# Fitting a minibinder to a DUF4145 domain

The surface covered by the binder was a patch of neighboring helices, rich in aromatic and aliphatic side chains and bordered by an acidic loop. It belonged to a DUF4145 domain-containing protein from Alphaproteobacteria.

The target sequence: MDDLQQGLAATEDEPHFLDDPDVSQAFATMLQEFARESDRGAVLIAADIVAAHLEIVIRELAPSEFGAKRLKEMLNYPGMISSLAARNDVALMAGFISPIAYHSINTLRGLRNNAAHSQGGFRLKDNLELLRKISDLGPGTTVNVNRFAIDAVVTPYFDSLLNKGLEMERETGRNLFPDRATILATLKEHPDTMGALEEQALRTELAFAVWLLLGSIAHKRKSLVVSRAP

The starting binder, 87 residues long: MSLREKSVALAVAVAKQNGFSDEEAAELEKEAEEELEAAGDEDNDLLSIARRIQRVIRRVSKREGKSDTTYIKVVLYFFFLAFFFLA

Co-folded model of the target and the binder:
Amino acid sequence: MDDLQQGLAATEDEPHFLDDPDVSQAFATMLQEFARESDRGAVLIAADIVAAHLEIVIRELAPSEFGAKRLKEMLNYPGMISSLAARNDVALMAGFISPIAYHSINTLRGLRNNAAHSQGGFRLKDNLELLRKISDLGPGTTVNVNRFAIDAVVTPYFDSLLNKGLEMERETGRNLFPDRATILATLKEHPDTMGALEEQALRTELAFAVWLLLGSIAHKRKSLVVSRAP
Amino acid sequence: MSLREKSVALAVAVAKQNGFSDEEAAELEKEAEEELEAAGDEDNDLLSIARRIQRVIRRVSKREGKSDTTYIKVVLYFFFLAFFFLA
């Protein structure tokens, strides 16, 4: 069973992996920031959030012999595990994260490197393969995350226009937005609006993917803490 | 409407749109209201409210035998819409 499915199978006695306070806070941060960020900014923020989460993992699971001061020196620049890459490698080597989470984080690193080093405009739409690989956390997760993100952005927009069409019909007898097909045809005539919705959906997909990634990491972290308790 | 009331109403609407019956949505509403009332006045920011509502969604979803996909969809839509429209 993959990390996502294991987390979903958690009993009522245990917190669901999505209930973790640090995971929920990271998700809220992404939703607030991604609404007003560029694609580049969203990727940089996502990478920083994952790096911070790996720090939490390492601090909680590292052998007590290190002590908090030594761990802080190792985790902060220019310490040996100050980078996302180093934290990811150490976490895998120590058994703190699964190979699936490790590969997802490496993919996010690649996407972040593209975002950081692009001279022109960085766009998620030009990096879809990497974006989809981040959410490849178990059977069907990539497709479901993509679908959920599109639905989360597009459906409320279409519903708002359908409702305005009904209001218009009550007031004037005409409905400019009688169905989804008409709204879609109108959007095709307004490529800037269509493009903005597509961009928002891709940033939402990134937020959902990272949220599930952080949740799977938190689930494994908590199971390791339980197994190590006296 | 207070932020709590708006958040509960949003969760109920999302759940109904995503596989909860009217009866199941009424259970969700009642239990979310109870959960938030028990928290008192201290946890009135949107994140605290959303996390409490998420726990209620999970509890009702499990009790009513909803698939994990249904649970995840409701939670994702609720969080997205809450932080886009209510924040």

Every structure and every gain or loss in binding was a computed prediction, unchecked by experiment. At each step, a script made one or more swaps in the parent sequence, meaning the best binder so far.

## The binder's third and fourth helices

We began with Y77I, in the fourth helix. The starting binder had no reliable pose, so the tyrosine's partners were unknown. The modelled interaction got far stronger, and this variant became the parent sequence. Isoleucine rested against target D151 and A152, where a compact, nonpolar side chain probably fitted more easily than a large ring.

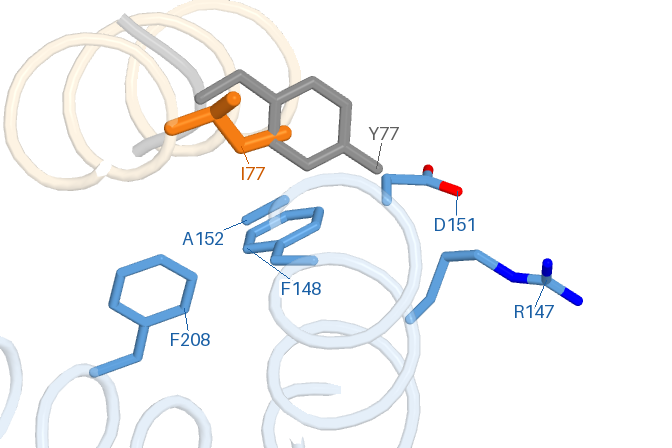
Y77I near target D151 and A152, with the old side chain gray, the new one orange and target residues blue. Here and below, any dashes link polar atoms that lie close in one sampled model; the discussion ignores those that don't recur across predictions.

Over in the third helix, L47N replaced a leucine lying against target Q25. This greatly weakened the modelled interaction and was dropped. The binder sat differently, with asparagine just grazing target N144, so the leucine's nonpolar bulk may have helped to seat it.

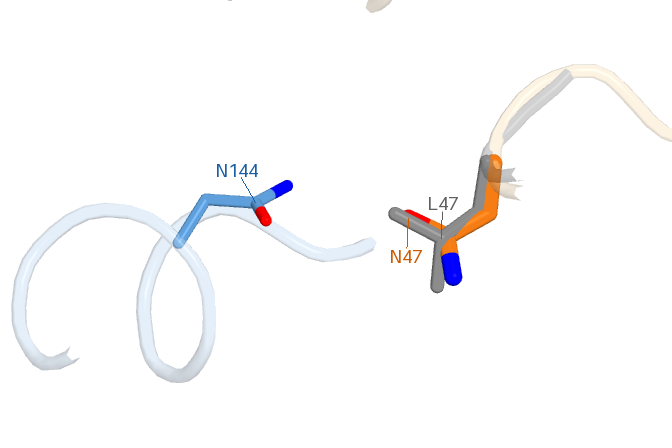
L47N near target N144, with the old binder laid onto the new pose.

Back in the fourth helix, F83D put an acid in place of a ring touching target A28, L31 and Q32. The modelled interaction became far weaker, and the parent sequence stayed. No dependable pose emerged, plausibly because a short, charged side chain suited that largely nonpolar patch poorly.

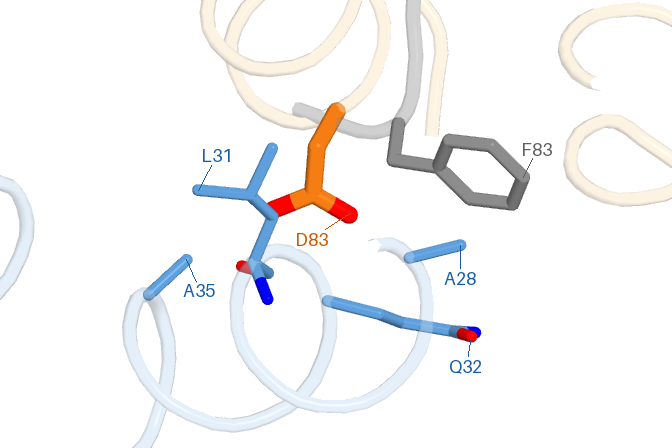
F83D beside target A28, L31 and Q32.

The next step combined K62N in the third helix with T69F and I72Y in the fourth. On the target, the lysine had brushed D13, the threonine had met F148, and the isoleucine had lain against H16, F17 and L18. A much weaker modelled interaction ruled the set out. The binder could not be placed reliably; two added rings may have crowded the interface, though no single swap could be blamed.

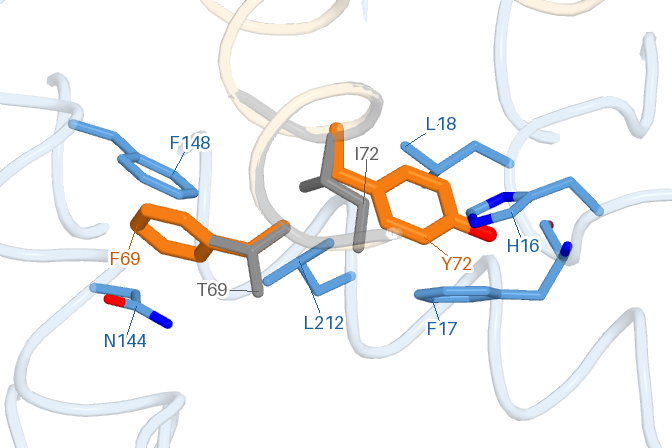
I72Y and T69F near target H16, F17, L18 and F148, with the variant laid onto the earlier pose.

F83Y added a hydroxyl to the ring facing target A28, L31 and Q32. The modelled interaction hardly changed, and phenylalanine stayed. Tyrosine reached the same residues, suggesting that it preserved the packing that aspartate could not supply.

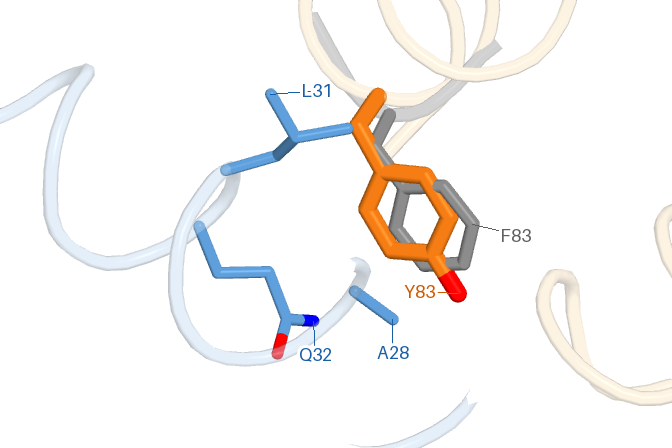
F83Y beside target A28, L31 and Q32.

Then came L47E, T69I and F84N, at positions that had touched target Q25, F148 and Q200, respectively. Together they made the modelled interaction far weaker and were discarded. In an altered pose, glutamate had no stable partner, isoleucine skimmed target L31, and asparagine brushed the target around P139. Losing binder L47 again may have mattered, but the effects could not be separated.

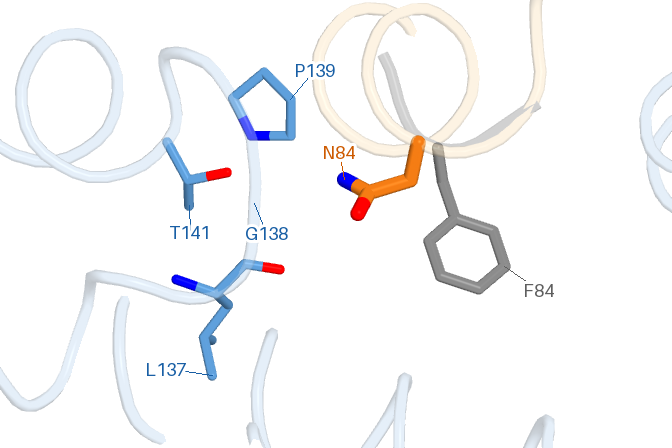
F84N near target L137, G138, P139 and T141, with the old binder laid onto the new pose.

R51K exchanged one positive residue for another in the third helix, where arginine lay against target P21 and S24. The modelled interaction got weaker, so arginine remained. Lysine kept both partners, and target S24 even gained a hydrogen bond from binder Q54 and packing from binder F79. The contacts did not explain the loss.

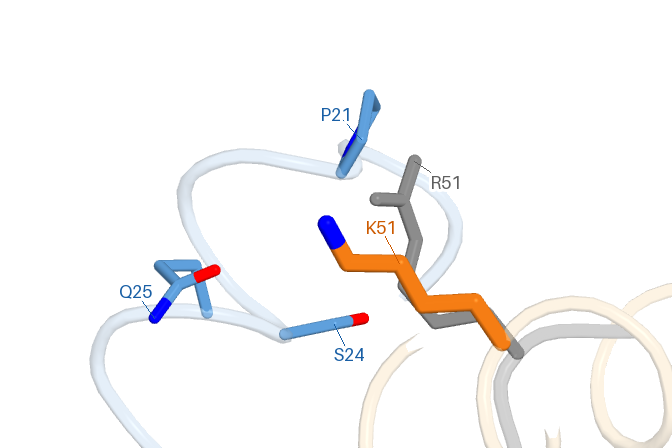
R51K beside target P21 and S24.

## The target's aromatic patch and its borders

F79Y, F80Y and F84Q changed three phenylalanines of the fourth helix together. The first had touched target F27 and W211; the second, target L31, A152, V153, T204 and F208; the third, target Q200. The modelled interaction grew stronger, and all three swaps entered the parent sequence.

Both tyrosines kept the old packing, and binder Y80 added a hydrogen bond to target Q200. Binder Q84 hydrogen-bonded to the backbone of target L31, while binder L76 picked up target F27. Adding polar bonds while retaining two rings probably helped, although the credit belonged to the set.

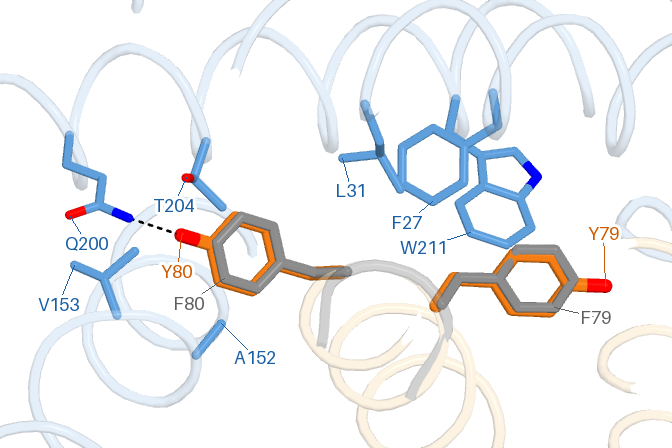
F80Y and F79Y among target F27, L31, Q200 and W211.

With Y79I, a branched side chain replaced the ring against target F27 and W211. The modelled interaction weakened sharply, and tyrosine was retained. The variant had no trustworthy pose, perhaps because isoleucine lacked the reach and flat face to meet those aromatic partners.

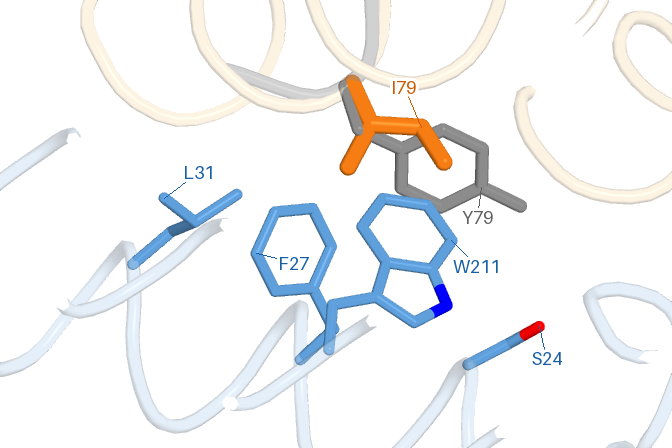
Y79I near target F27 and W211, with the variant laid onto the earlier pose.

Next door, Y80Q replaced the tyrosine that bonded to target Q200 and nestled among target L31, A152, V153, T204 and F208. The result was a weaker modelled interaction, and the swap was set aside. Glutamine lost target L31, V153 and Q200, although binder Q84 took over bonding to the last. A polar tip apparently could not substitute for the ring's breadth.

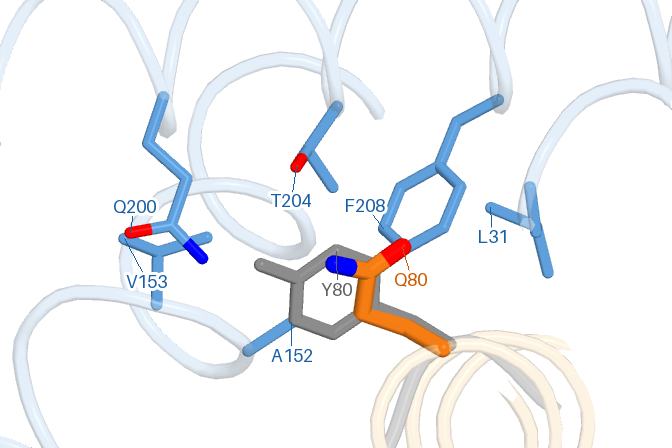
Y80Q among target L31, V153, Q200 and F208.

I72V trimmed a carbon from the isoleucine then touching target H16 and F17. The modelled interaction held about level, leaving the parent sequence as it was. Valine met target L18, and binder D68 and Y71 gained hydrogen bonds to the target's loop, possibly offsetting packing lost by binder R51 and V75.

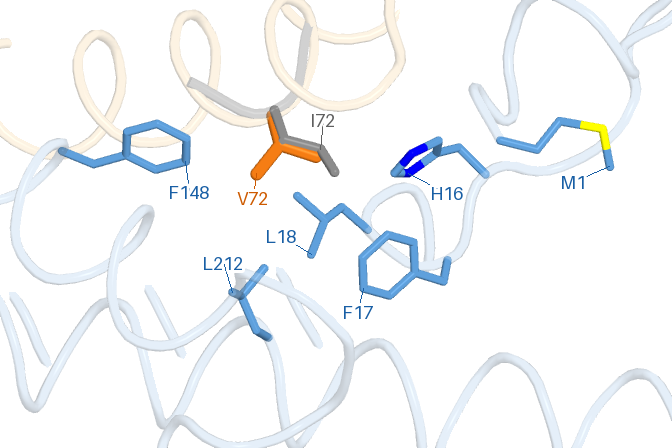
I72V beside target H16, F17 and L18.

R58E, L81Y and F83W spanned both helices, at positions that had met target H16, P156 and the A28, L31 and Q32 patch, respectively. The modelled interaction came out weaker, and none was kept. The binder shifted: glutamate formed a salt bridge with target R147, tyrosine met target A10, T11 and F17, and tryptophan met target P139. The charge reversal, the added bulk or both may have disfavored the earlier pose.

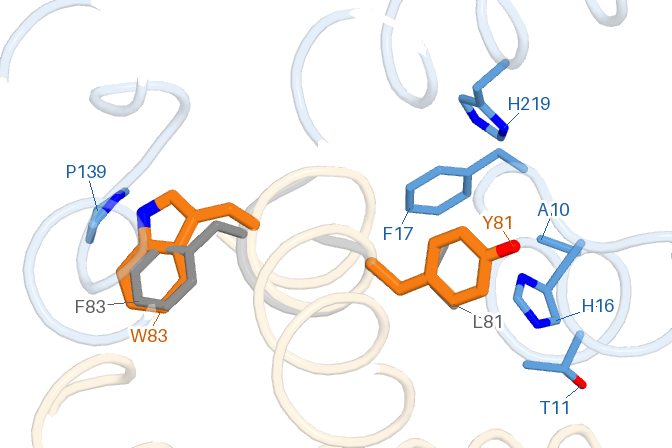
L81Y and F83W near target A10, T11, F17 and P139, with the old binder laid onto the new pose.

L76A shortened a fourth-helix leucine surrounded by target F27, F148, F208 and W211. The modelled interaction became far stronger, making this the new parent sequence. Alanine kept only target F208 and W211, and some packing elsewhere disappeared. However, binder R51 gained a salt bridge with target D19, binder D68 a hydrogen bond to target H16, and binder T69 contact with target F148. A small, helix-friendly residue may have let the helix settle more comfortably among the target's rings.

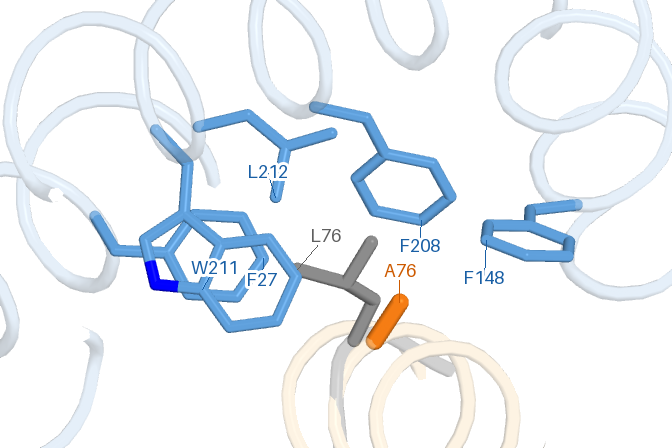
L76A among target F27, F148, F208 and W211.

## The target's acidic loop and adjoining helix

K62Q removed the charge from a third-helix lysine that lightly touched target T11, E12 and D13. There was little change in the modelled interaction, and lysine stayed. Glutamine met target E12 and hydrogen-bonded to the backbone of target A10, but binder R51 lost its salt bridge, so gains and losses may have cancelled.

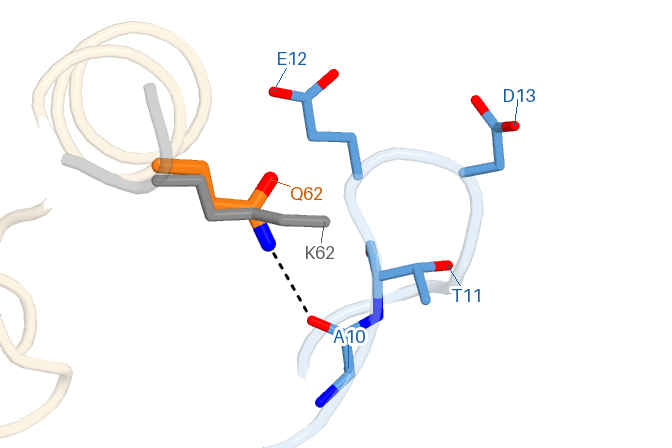
K62Q beside target A10, T11, E12 and D13.

One turn away, R58V replaced an arginine resting on target H16. The modelled interaction was about as strong as before, and the swap was not carried forward. Valine touched the same histidine while nearby contacts rearranged, suggesting that this position did not require a positive charge.

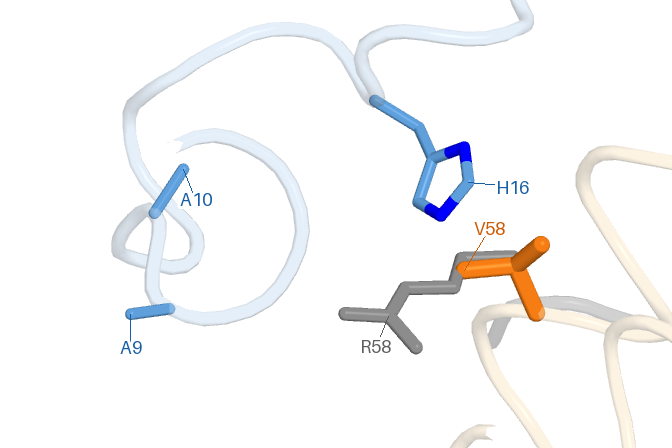
R58V near target A9, A10 and H16.

R55A cut back an arginine that lay against target D19 and formed a salt bridge with it. This left the modelled interaction essentially unchanged, and the parent sequence stood. Alanine had no lasting partner, and binder R51 also lost its bridge to target D19, while binder Y71 gained a hydrogen bond there. Those bridges seemed dispensable, perhaps because water competed for the charges.

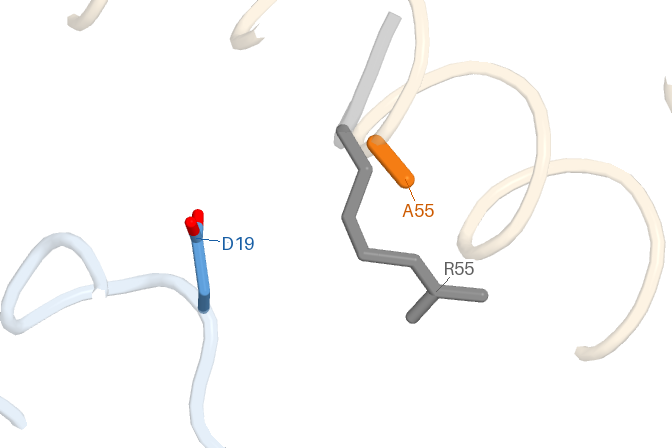
R55A beside target D19.

In the fourth helix, Y79W enlarged the ring lying against target F27. The modelled interaction got neither clearly stronger nor weaker, so tyrosine remained. Tryptophan reached target S24, F27 and L31, while binder D68 and I72 lost contacts with the loop. The site appeared to accept several aromatic shapes.

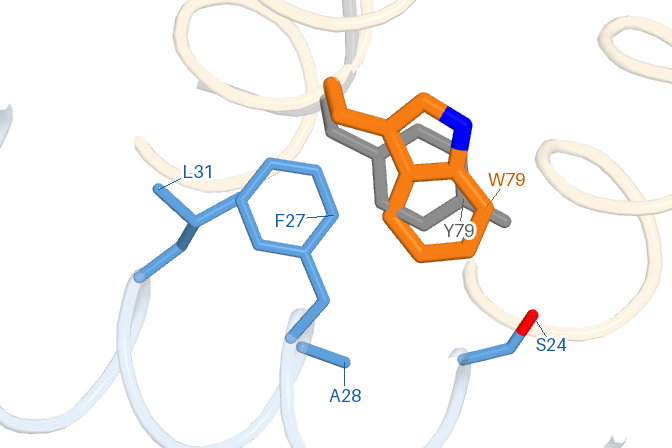
Y79W beside target S24, F27 and L31.

## The whole interface

The best design overall came from the L76A step and also carried Y77I, F79Y, F80Y and F84Q. Its modelled interaction was far stronger than the starting binder's, and its interface was predicted with confidence.

Its sequence: MSLREKSVALAVAVAKQNGFSDEEAAELEKEAEEELEAAGDEDNDLLSIARRIQRVIRRVSKREGKSDTTYIKVVAIFYYLAFQFLA

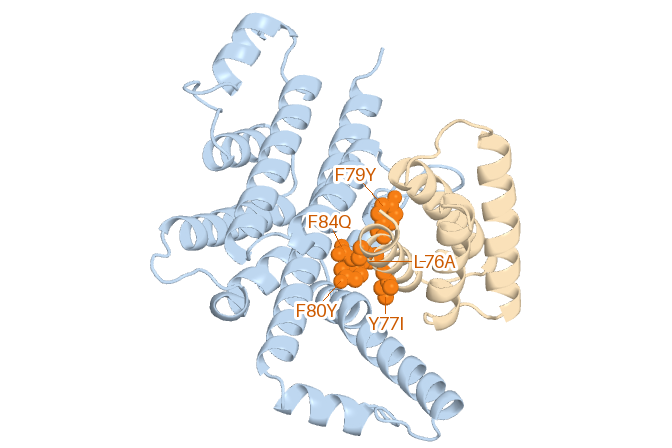
The final complex, with the target pale blue, the binder pale orange and side chains that differ from the start as orange spheres.

So what did this target want? The predictions favored a fourth helix with carefully sized side chains: a small alanine at binder position 76 against target F208 and W211, a compact isoleucine at 77, and aromatic rings at 79, 80 and 83. As part of a combined change, they also favored hydrogen bonds from binder Y80 to target Q200 and from binder Q84 to the backbone of target L31. In the third helix, they preferred leucine at 47 and arginine at 51, whereas positions 55, 58 and 62 each tolerated an uncharged replacement.

The predictions argued against removing the rings at binder positions 79, 80 or 83, placing a polar side chain at 47, or restoring bulk at 76 or 77. Throughout, fit seemed to matter more than simply touching more of the target.